The target was a bacterial ferredoxin: MTRDIAGLTVEIDRTLCIGSGSCVGLAGEIFEIDEQNLVRFQEDPPDIDPERLKEACAVCPVDALRVYDDDEQVVP

The starting nanobody, numbered sequentially like the target, was: QVQLQESGGGLVQAGGSLRLSCAASGTIFSDDLNGWYRQAPGKERELVAGILSDRIIRYADSVKGRFTISRDNAKNTVYLQMNSLKPEDTAVYYCAVVRLINPRTYRYEAYWGQGTQVTVSS

Backbone model:
């Protein structure tokens, strides 16, 4: 599942997600844990500081979040 | 620091069963998340079964009803019982322990085993 946020493309690989909630803790306005205990995007995620968005994705302990800048993967 | 060792993989015919074990060198905490992941050649790694927050257990749709994850806290061991195996279950299986390191910064750390090969022949 993907979304364009703050000029970046963010991809959630729900097949990797273990539900740690690291990204929700750092960017709760972007991410939430759903009823399957997996991460998903909030309904209307705001454009936040792109460096904070990248940090929130990079802390995922199982690398379930990917970030692209003009098709270049920058997270991990 | 936790070191993980998988065992129980091997070659089995379709319809067969295997039980994977993941022995931890240290204590597995009750609030640790536990996962079995797999990676087949040319495919991305996927969570097969997990013990998540609040003891919620999750399975990939492709294994639901056939695989069972469990944890024996006294032995610091996590298991994956795999029944009714199919050739598409062929992969390297990895054990993971995901531990909260710093709750103030939401920092988790993942500890991985080196993997065990499961090969299911038709």
């Amino acid at each position: 599942m993907t979304r364009d946020i703050a000029g970046l493309t963010v991809e959630i690989d729900r097949t990797l997600c273990i539900g740690s909630g690291s990204c929700v803790g750092l960017a709760g306005e972007i991410f939430e844990i759903d009823e399957q205990n997996l991460v998903r995007f909030q309904e209307d995620p705001p454009d936040i500081d792109p460096e904070r968005l990248k940090e929130a994705c990079a802390v995922c302990p199982v690398d379930a979040l990917r970030v692209y800048d003009d098709d270049e993967q920058v997270v991990p | 620091q936790v070191q993980l060792q998988e065992s129980g993989g091997g070659l089995v015919q379709a319809g067969g069963s295997l039980r994977l074990s993941c022995a931890a060198s240290g204590t597995i905490f009750s609030d640790d998340l536990n996962g079995w992941y797999r990676q087949a050649p040319g495919k991305e790694r996927e969570l097969v079964a997990g013990i998540l927050s609040d003891r919620i257990i999750r399975y990939a749709d492709s294994v639901k009803g056939r695989f069972t994850i469990s944890r024996d806290n006294a032995k610091n061991t996590v298991y994956l019982q795999m029944n009714s195996l199919k050739p598409e279950d062929t992969a390297v299986y990895y054990c993971a322990v995901v531990r909260l390191i710093n709750p103030r910064t939401y920092r988790y750390e993942a500890y991985w085993g080196q993997g065990t090969q499961v090969t299911v022949s038709s």

Every structure and outcome here came from computational prediction, not from an experiment.

## Mutant 1: L33D and Y108F

In the binder, Leu33 of CDR1 lay against the target's Ile18 and Ser20, while Tyr108 of CDR3 touched Pro61 and Ser20, hydrogen-bonding to the latter's backbone. Replacing them with aspartate and phenylalanine was expected to hurt, and the starting design remained the current lead. The mutant could not be placed reliably on the target, and either substitution might have been responsible.

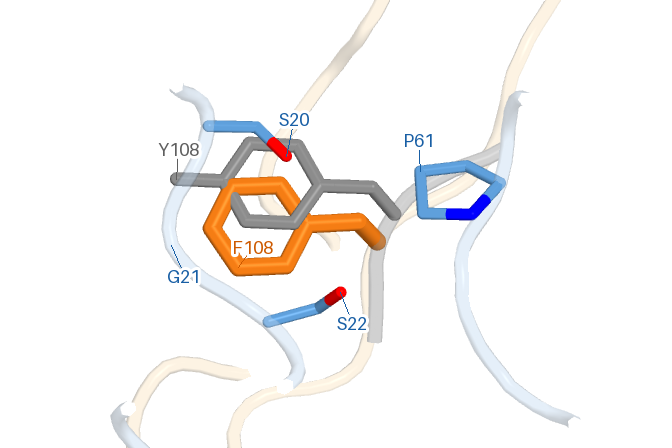
Y108F near the target's Ser20, Ser22 and Pro61, with the old side chain gray, the new one orange and target residues blue. Each close-up shows one of several predicted models, with close polar atoms joined by dashes; the description keeps to bonds found in a majority of the models.

## Mutant 2: Y108F and A110S

Y108F was next paired with serine in place of CDR3's Ala110, which rested on the target's Pro61. Predicted affinity was higher, and this mutant became the current lead.

Phe108 gave up the tyrosine's hydrogen bond but contacted the target's Ser22 as well as Ser20 and Pro61. Ser110 stayed against Pro61 and added a hydrogen bond to its backbone. Elsewhere, the binder's Tyr106 lost a backbone hydrogen bond to target Ser22, and its Trp112 left Val62. The new bond and altered ring packing may have outweighed these losses, though neither substitution could be credited alone.

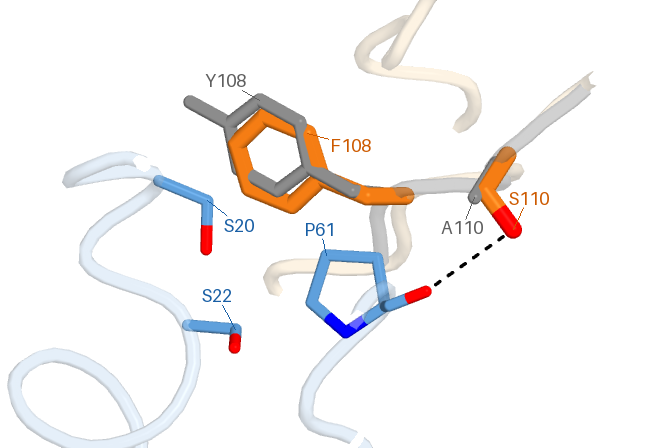
Y108F and A110S beside the target's Ser20, Ser22 and Pro61.

## Mutant 3: L33D

This time only the binder's Leu33, the neighbor of target Ile18 and Ser20, became aspartate. The calculation strongly disfavored it, and the mutant was dropped. No dependable binding mode emerged. A carboxylate is costly to strip of water, and Ile18 probably offered nothing in return, which suggested that L33D had also burdened mutant 1.

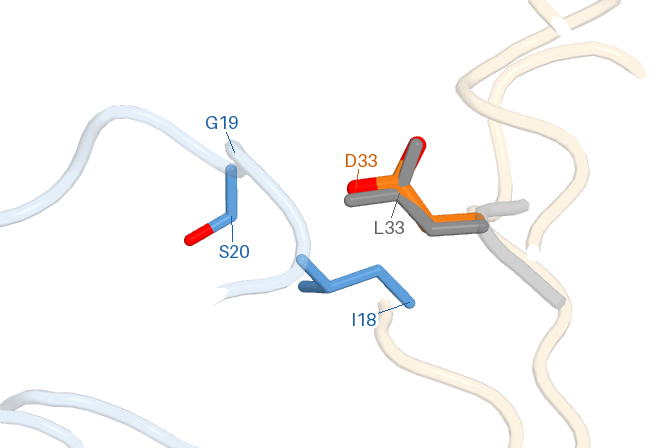
L33D with the target's Ile18, Gly19 and Ser20.

## Mutant 4: I56V and R58L

In CDR2, Ile56 touched the target's Asn37 and Arg58 leaned on its Leu38. With valine and leucine there, predicted affinity was essentially unchanged, so the current lead stayed.

Val56 still met Asn37, while Leu58 traded Leu38 for Ile18 and Asn37. The binder's Val98 lost touch with Ile18. Gains and losses apparently balanced, and a positive charge at position 58 seemed dispensable.

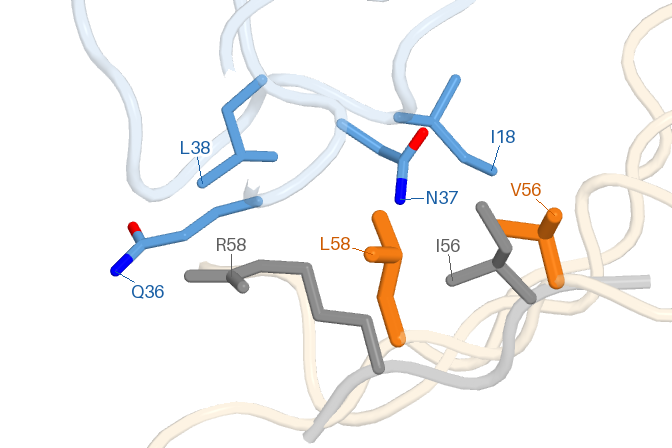
I56V and R58L among the target's Ile18, Gln36, Asn37 and Leu38.

## Mutant 5: F108H

Histidine replaced the binder's Phe108, whose ring lay across target Ser20, Ser22 and Pro61. The result was expected to be a weaker binder and was not kept.

His108 still touched Ser20 and Pro61 and now hydrogen-bonded to Ser22. The binder's Tyr37 and Trp112 gained contact with target Val62, but its Tyr106 slipped off Leu26. An extra hydrogen bond need not be a net gain: the smaller, more polar ring probably covered this surface less well.

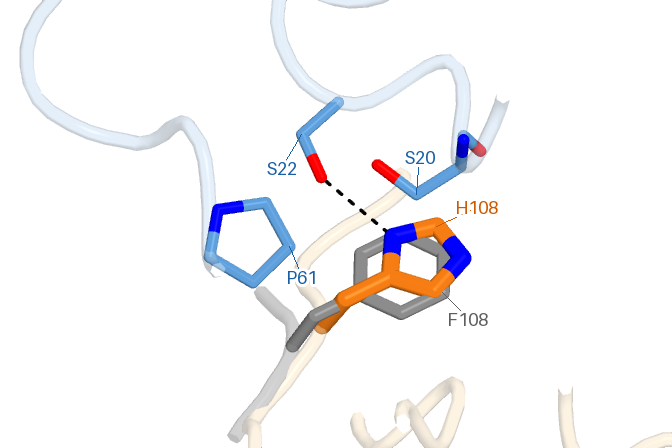
F108H next to the target's Ser20, Ser22 and Pro61.

## Mutant 6: R58Y

The binder's Arg58, in contact with target Leu38, became tyrosine. This mutant was far inferior by the score and was set aside. Its position on the target was uncertain. Since leucine had been tolerated in mutant 4, the rigid, bulky ring was a likelier problem than the missing charge.

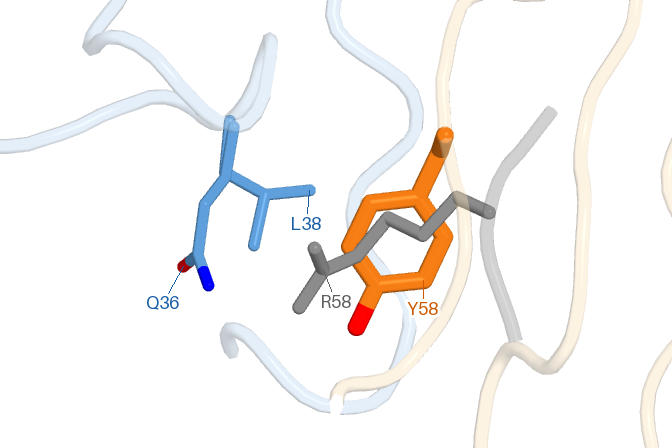
R58Y beside the target's Gln36 and Leu38.

## Mutant 7: S110T

Threonine replaced the binder's Ser110, which touched target Pro61 and hydrogen-bonded to its backbone. Predicted affinity fell sharply, leaving the current lead in place. No credible complex was modelled. Threonine keeps the hydroxyl but adds a methyl group close to the backbone, so a site that accepted alanine and serine may have lacked room for a branch.

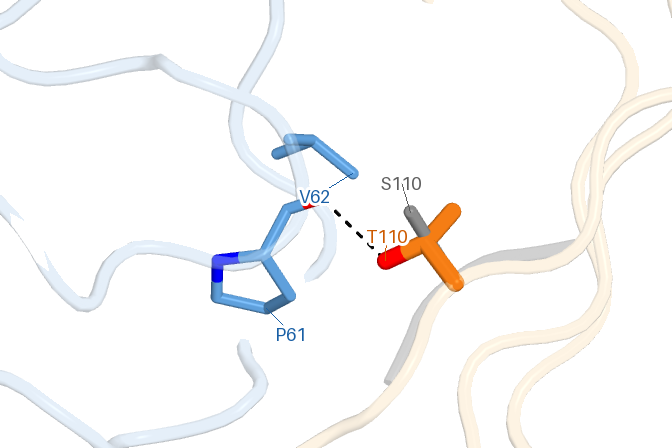
S110T with the target's Pro61 and Val62.

## Mutant 8: I56V and R107Y

The binder's Ile56, against target Asn37, was again shortened to valine, while CDR3's Arg107, which only grazed target Val59, became tyrosine. The pair was favored by the calculation, and both were carried forward. Val56 merely brushed Asn37, and Tyr107 made no consistent contact with the target, so the contacts did not explain the gain.

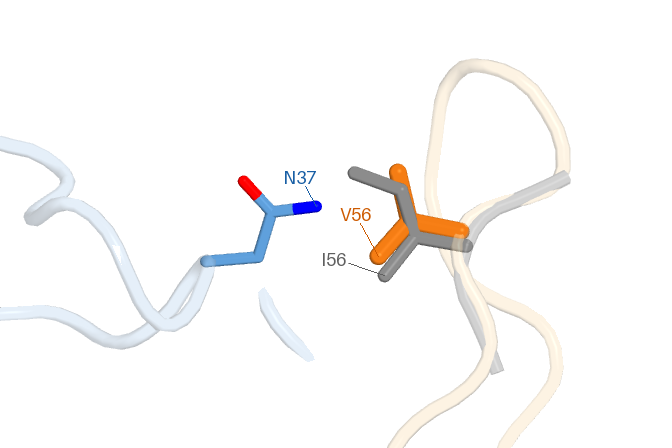
I56V near the target's Asn37.

## Mutant 9: Y106G and F108Y

In CDR3, Tyr106 covered Gly25 and Leu26 on a target helix, and Phe108 covered Ser20, Ser22 and Pro61. Changing the first to glycine and returning the second to tyrosine was expected to hurt badly, and neither was kept. The mutant found no convincing placement. Tyr108 had been workable at the start, so suspicion fell mainly on glycine, which removes a ring and loosens the loop.

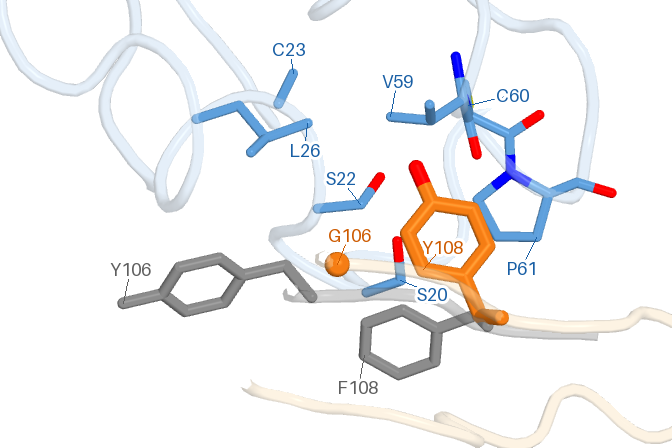
Y106G and F108Y, laid onto the earlier design's pose, near the target's Ser20, Ser22, Leu26 and Pro61.

## Mutant 10: L33D and F108G

The binder's Leu33, on target Ile18 and Ser20, became aspartate, and its Phe108, on Ser20, Ser22 and Pro61, became glycine. Predicted affinity was much lower, and the current lead stood. The modelled arrangement was unreliable. L33D had been very damaging alone, so the cost of losing the ring could not be separated out.

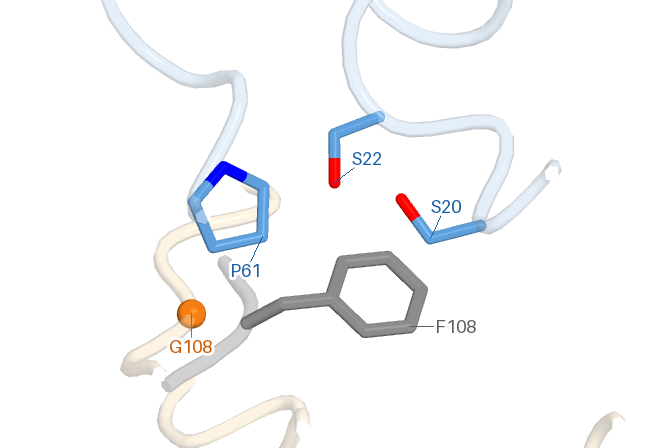
F108G with the target's Ser20, Ser22 and Pro61.

## Mutant 11: L33N

Asparagine, shaped like aspartate but uncharged, took Leu33's place in the binder, beside target Ile18 and Ser20. This too was heavily disfavored by the calculation and discarded. Again no trustworthy complex appeared. Charge was therefore unlikely to be the whole problem: the position seemed to need a nonpolar side chain against Ile18.

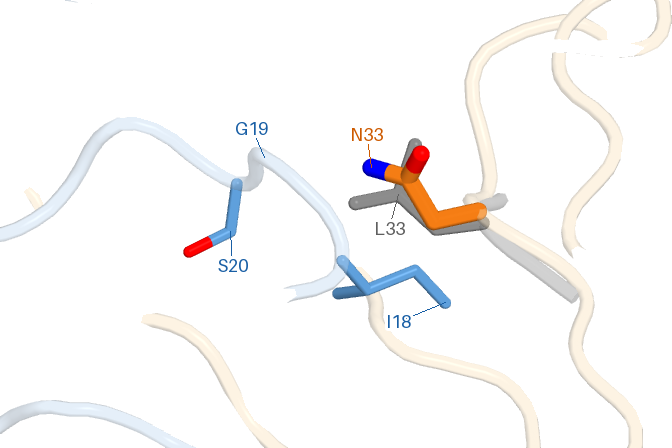
L33N beside the target's Ile18, Gly19 and Ser20.

## Mutant 12: L52I and S110L

CDR2's Leu52, touching target Ile18, became isoleucine, and the binder's Ser110, hydrogen-bonded to target Pro61, became leucine. The mutant was expected to be a far weaker binder and went no further. It did not dock with any certainty. Leucine at 110 removed the hydroxyl and added bulk where even threonine had fared poorly, though the shifted branch at 52 may also have mattered.

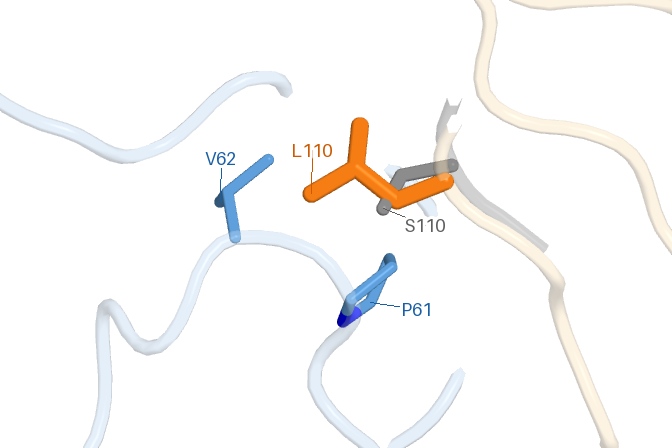
S110L near the target's Pro61 and Val62.

## Mutant 13: R58Y and Y106F

The binder's Arg58, on target Leu38, became tyrosine, while its Tyr106, on Gly25 and Leu26, lost its hydroxyl. By the score, the pair was greatly inferior to the current lead, which was retained. No clear binding mode was found. R58Y alone could have accounted for that, leaving the value of the hydroxyl unknown.

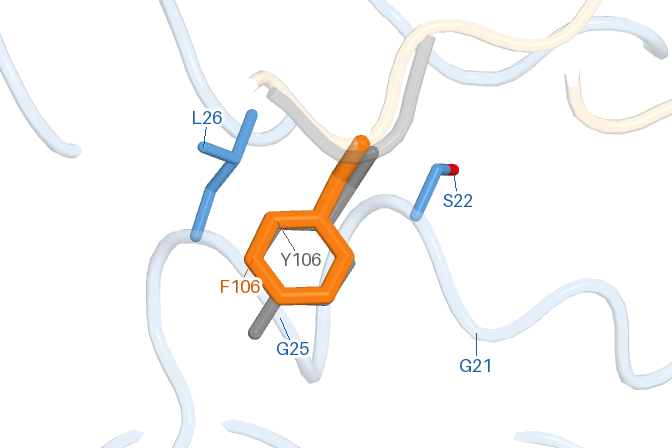
Y106F with the target's Gly21, Ser22, Gly25 and Leu26.

## Mutant 14: S53W

Ser53 in CDR2 made only glancing contact with the target's Gly19 and Asn37. Tryptophan there was expected to help, and the mutant became the current lead.

Trp53 lay against target Ser20 and hydrogen-bonded to the backbone of Gly19 and Ser20. Small residues leave a loop's backbone accessible, and a broad indole with an NH donor probably suited that surface, reaching where serine had fallen short.

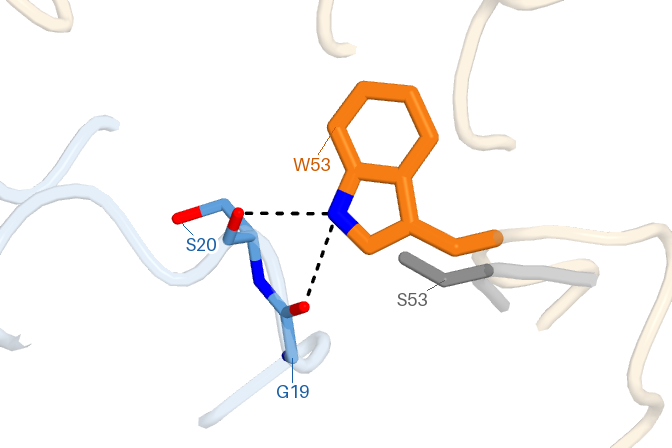
S53W beside the target's Gly19 and Ser20.

## Mutant 15: N34P and G35L

Asn34 and Gly35 of CDR1, both only just within reach of target Ile18, became proline and leucine. Predicted affinity dropped steeply, and both were rejected.

Leu35 now pressed on Ile18, while Pro34 made no lasting contact. The binder's Trp53 gained packing against target Ile18 and Gly19, and its Arg58 hydrogen-bonded to the Cys17 backbone. However, the binder's Leu33 lost both Ile18 and Ser20, and its Leu52 lost Asn37. Added bulk or a constrained backbone may have displaced packing worth more than the new contacts.

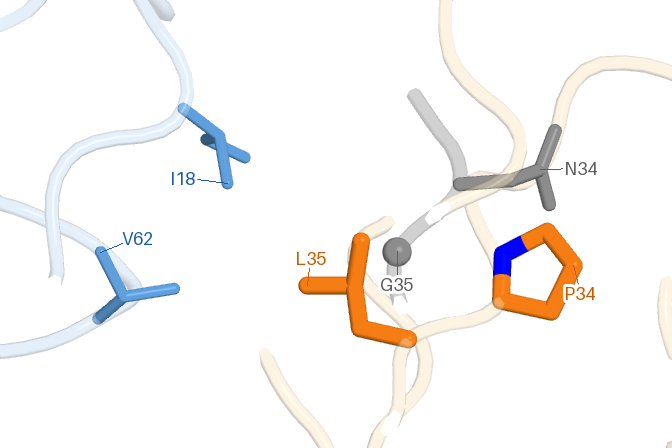
N34P and G35L near the target's Ile18 and Val62.

## Mutant 16: L52F and V56P

The binder's Leu52, against target Ile18 and Asn37, became phenylalanine, and its Val56, at the fringe of Asn37, became proline. The calculation disfavored this by a wide margin, so the current lead held. The complex was poorly defined. The ring might have crowded Ile18, or proline might have distorted CDR2.

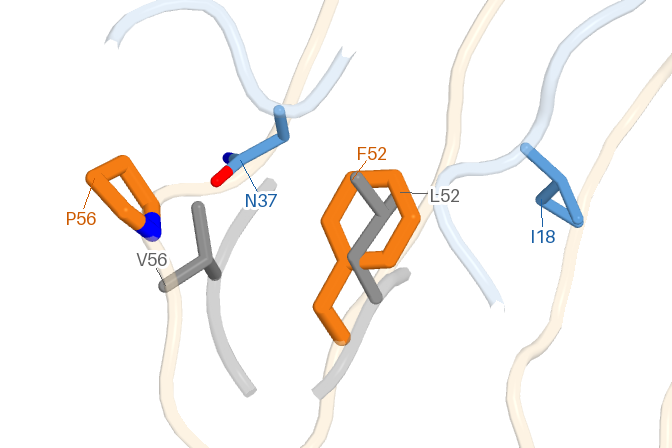
L52F and V56P with the target's Ile18 and Asn37.

## Mutant 17: N34D and Y106N

Aspartate replaced the binder's Asn34, which skimmed target Ile18, and asparagine replaced its Tyr106, on Gly25 and Leu26. A much weaker binder was predicted, and neither substitution was adopted. The mutant had no settled placement. Charge near Ile18 and loss of the ring over Leu26 were both plausible causes.

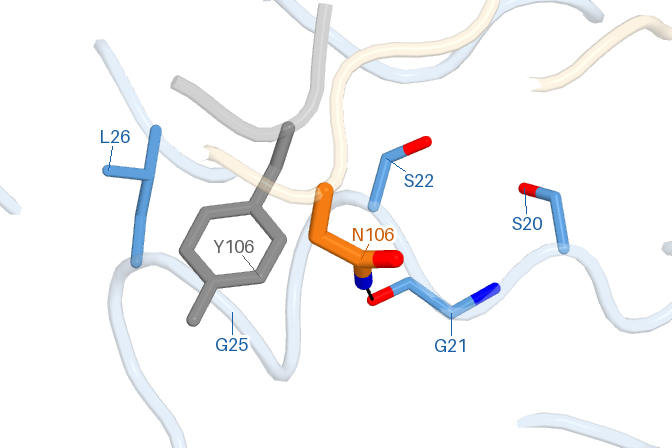
Y106N near the target's Ser22, Gly25 and Leu26.

## Mutant 18: W53Q

The binder's Trp53, which touched target Ser20 and hydrogen-bonded to the Gly19 and Ser20 backbone, became glutamine. This was expected to hurt severely, and tryptophan stayed.

Gln53 held no stable contact. The binder's Ile57 picked up target Asn37, but its Leu52 lost Ile18 and Asn37, and its Val98 lost Ile18. Glutamine can donate hydrogen bonds too, so the indole's size and rigidity probably mattered.

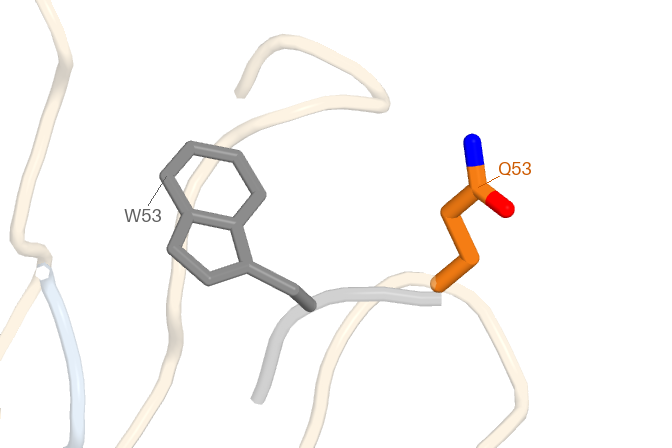
W53Q, with the earlier binder laid onto the mutant's pose.

## Mutant 19: L52Q and V98W

The binder's Leu52, on target Ile18 and Asn37, became glutamine, and CDR3's Val98, touching Ile18 and Pro61, became tryptophan. The mutant was markedly inferior by the score and was not kept. No reliable complex resulted. Polarity at 52, bulk at 98 or both may have spoiled the packing around Ile18.

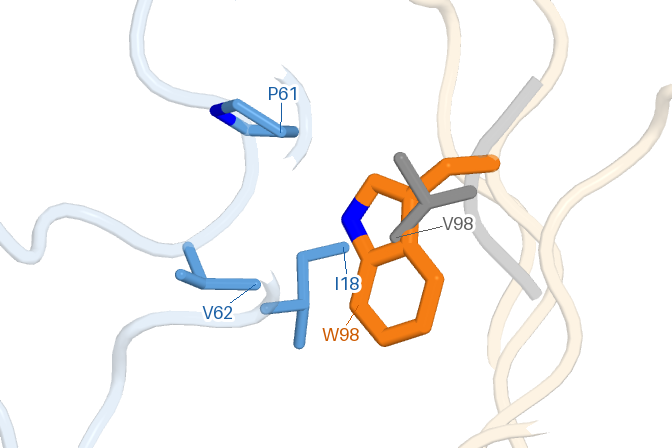
V98W among the target's Ile18, Pro61 and Val62.

## The overall best design

Mutant 14, carrying S53W, I56V, R107Y, Y108F and A110S, finished as the lead, with a confidently modelled interface and much higher predicted affinity than the starting design.

Its sequence was: QVQLQESGGGLVQAGGSLRLSCAASGTIFSDDLNGWYRQAPGKERELVAGILWDRVIRYADSVKGRFTISRDNAKNTVYLQMNSLKPEDTAVYYCAVVRLINPRTYYFESYWGQGTQVTVSS

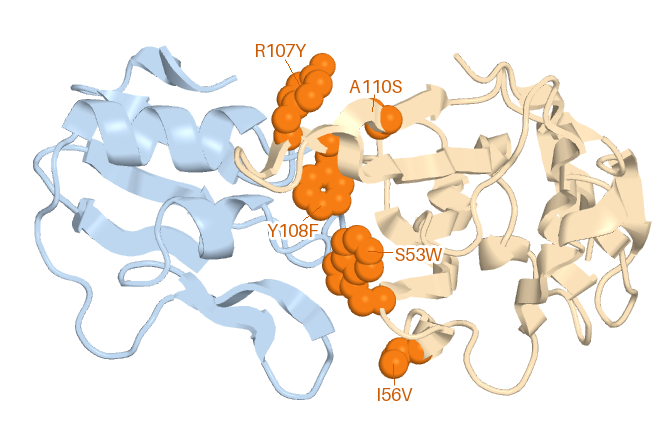
The final complex, with the target pale blue, the binder pale orange and side chains that differ from the start as orange spheres.

The predictions favored surrounding the target's Ile18 with moderately sized nonpolar side chains: Leu33, Leu47, Leu52 and Val98. Of these, position 33 was tested alone, and it tolerated neither aspartate nor asparagine. The target's Gly19 and Ser20 suited tryptophan at 53. Around its Pro61, the calculation preferred Phe108 together with a small, unbranched hydrogen-bonding residue, Ser110. Tyr106 covered target Gly25 and Leu26, although it was never changed by itself.

The framework contacts went untested. Tyr37 and Arg45 met the target's Leu16, Tyr37 and Trp112 its Val62, and Leu47 the Thr15 backbone, while Glu44 formed a salt bridge with target Arg66 despite the like charge of nearby Asp13.

The predictions argued against polar residues at 33, glutamine at 53, tyrosine at 58, histidine at 108 and anything larger than serine at 110. Above all, they favored adding contacts that left the existing packing around Ile18 and Pro61 intact.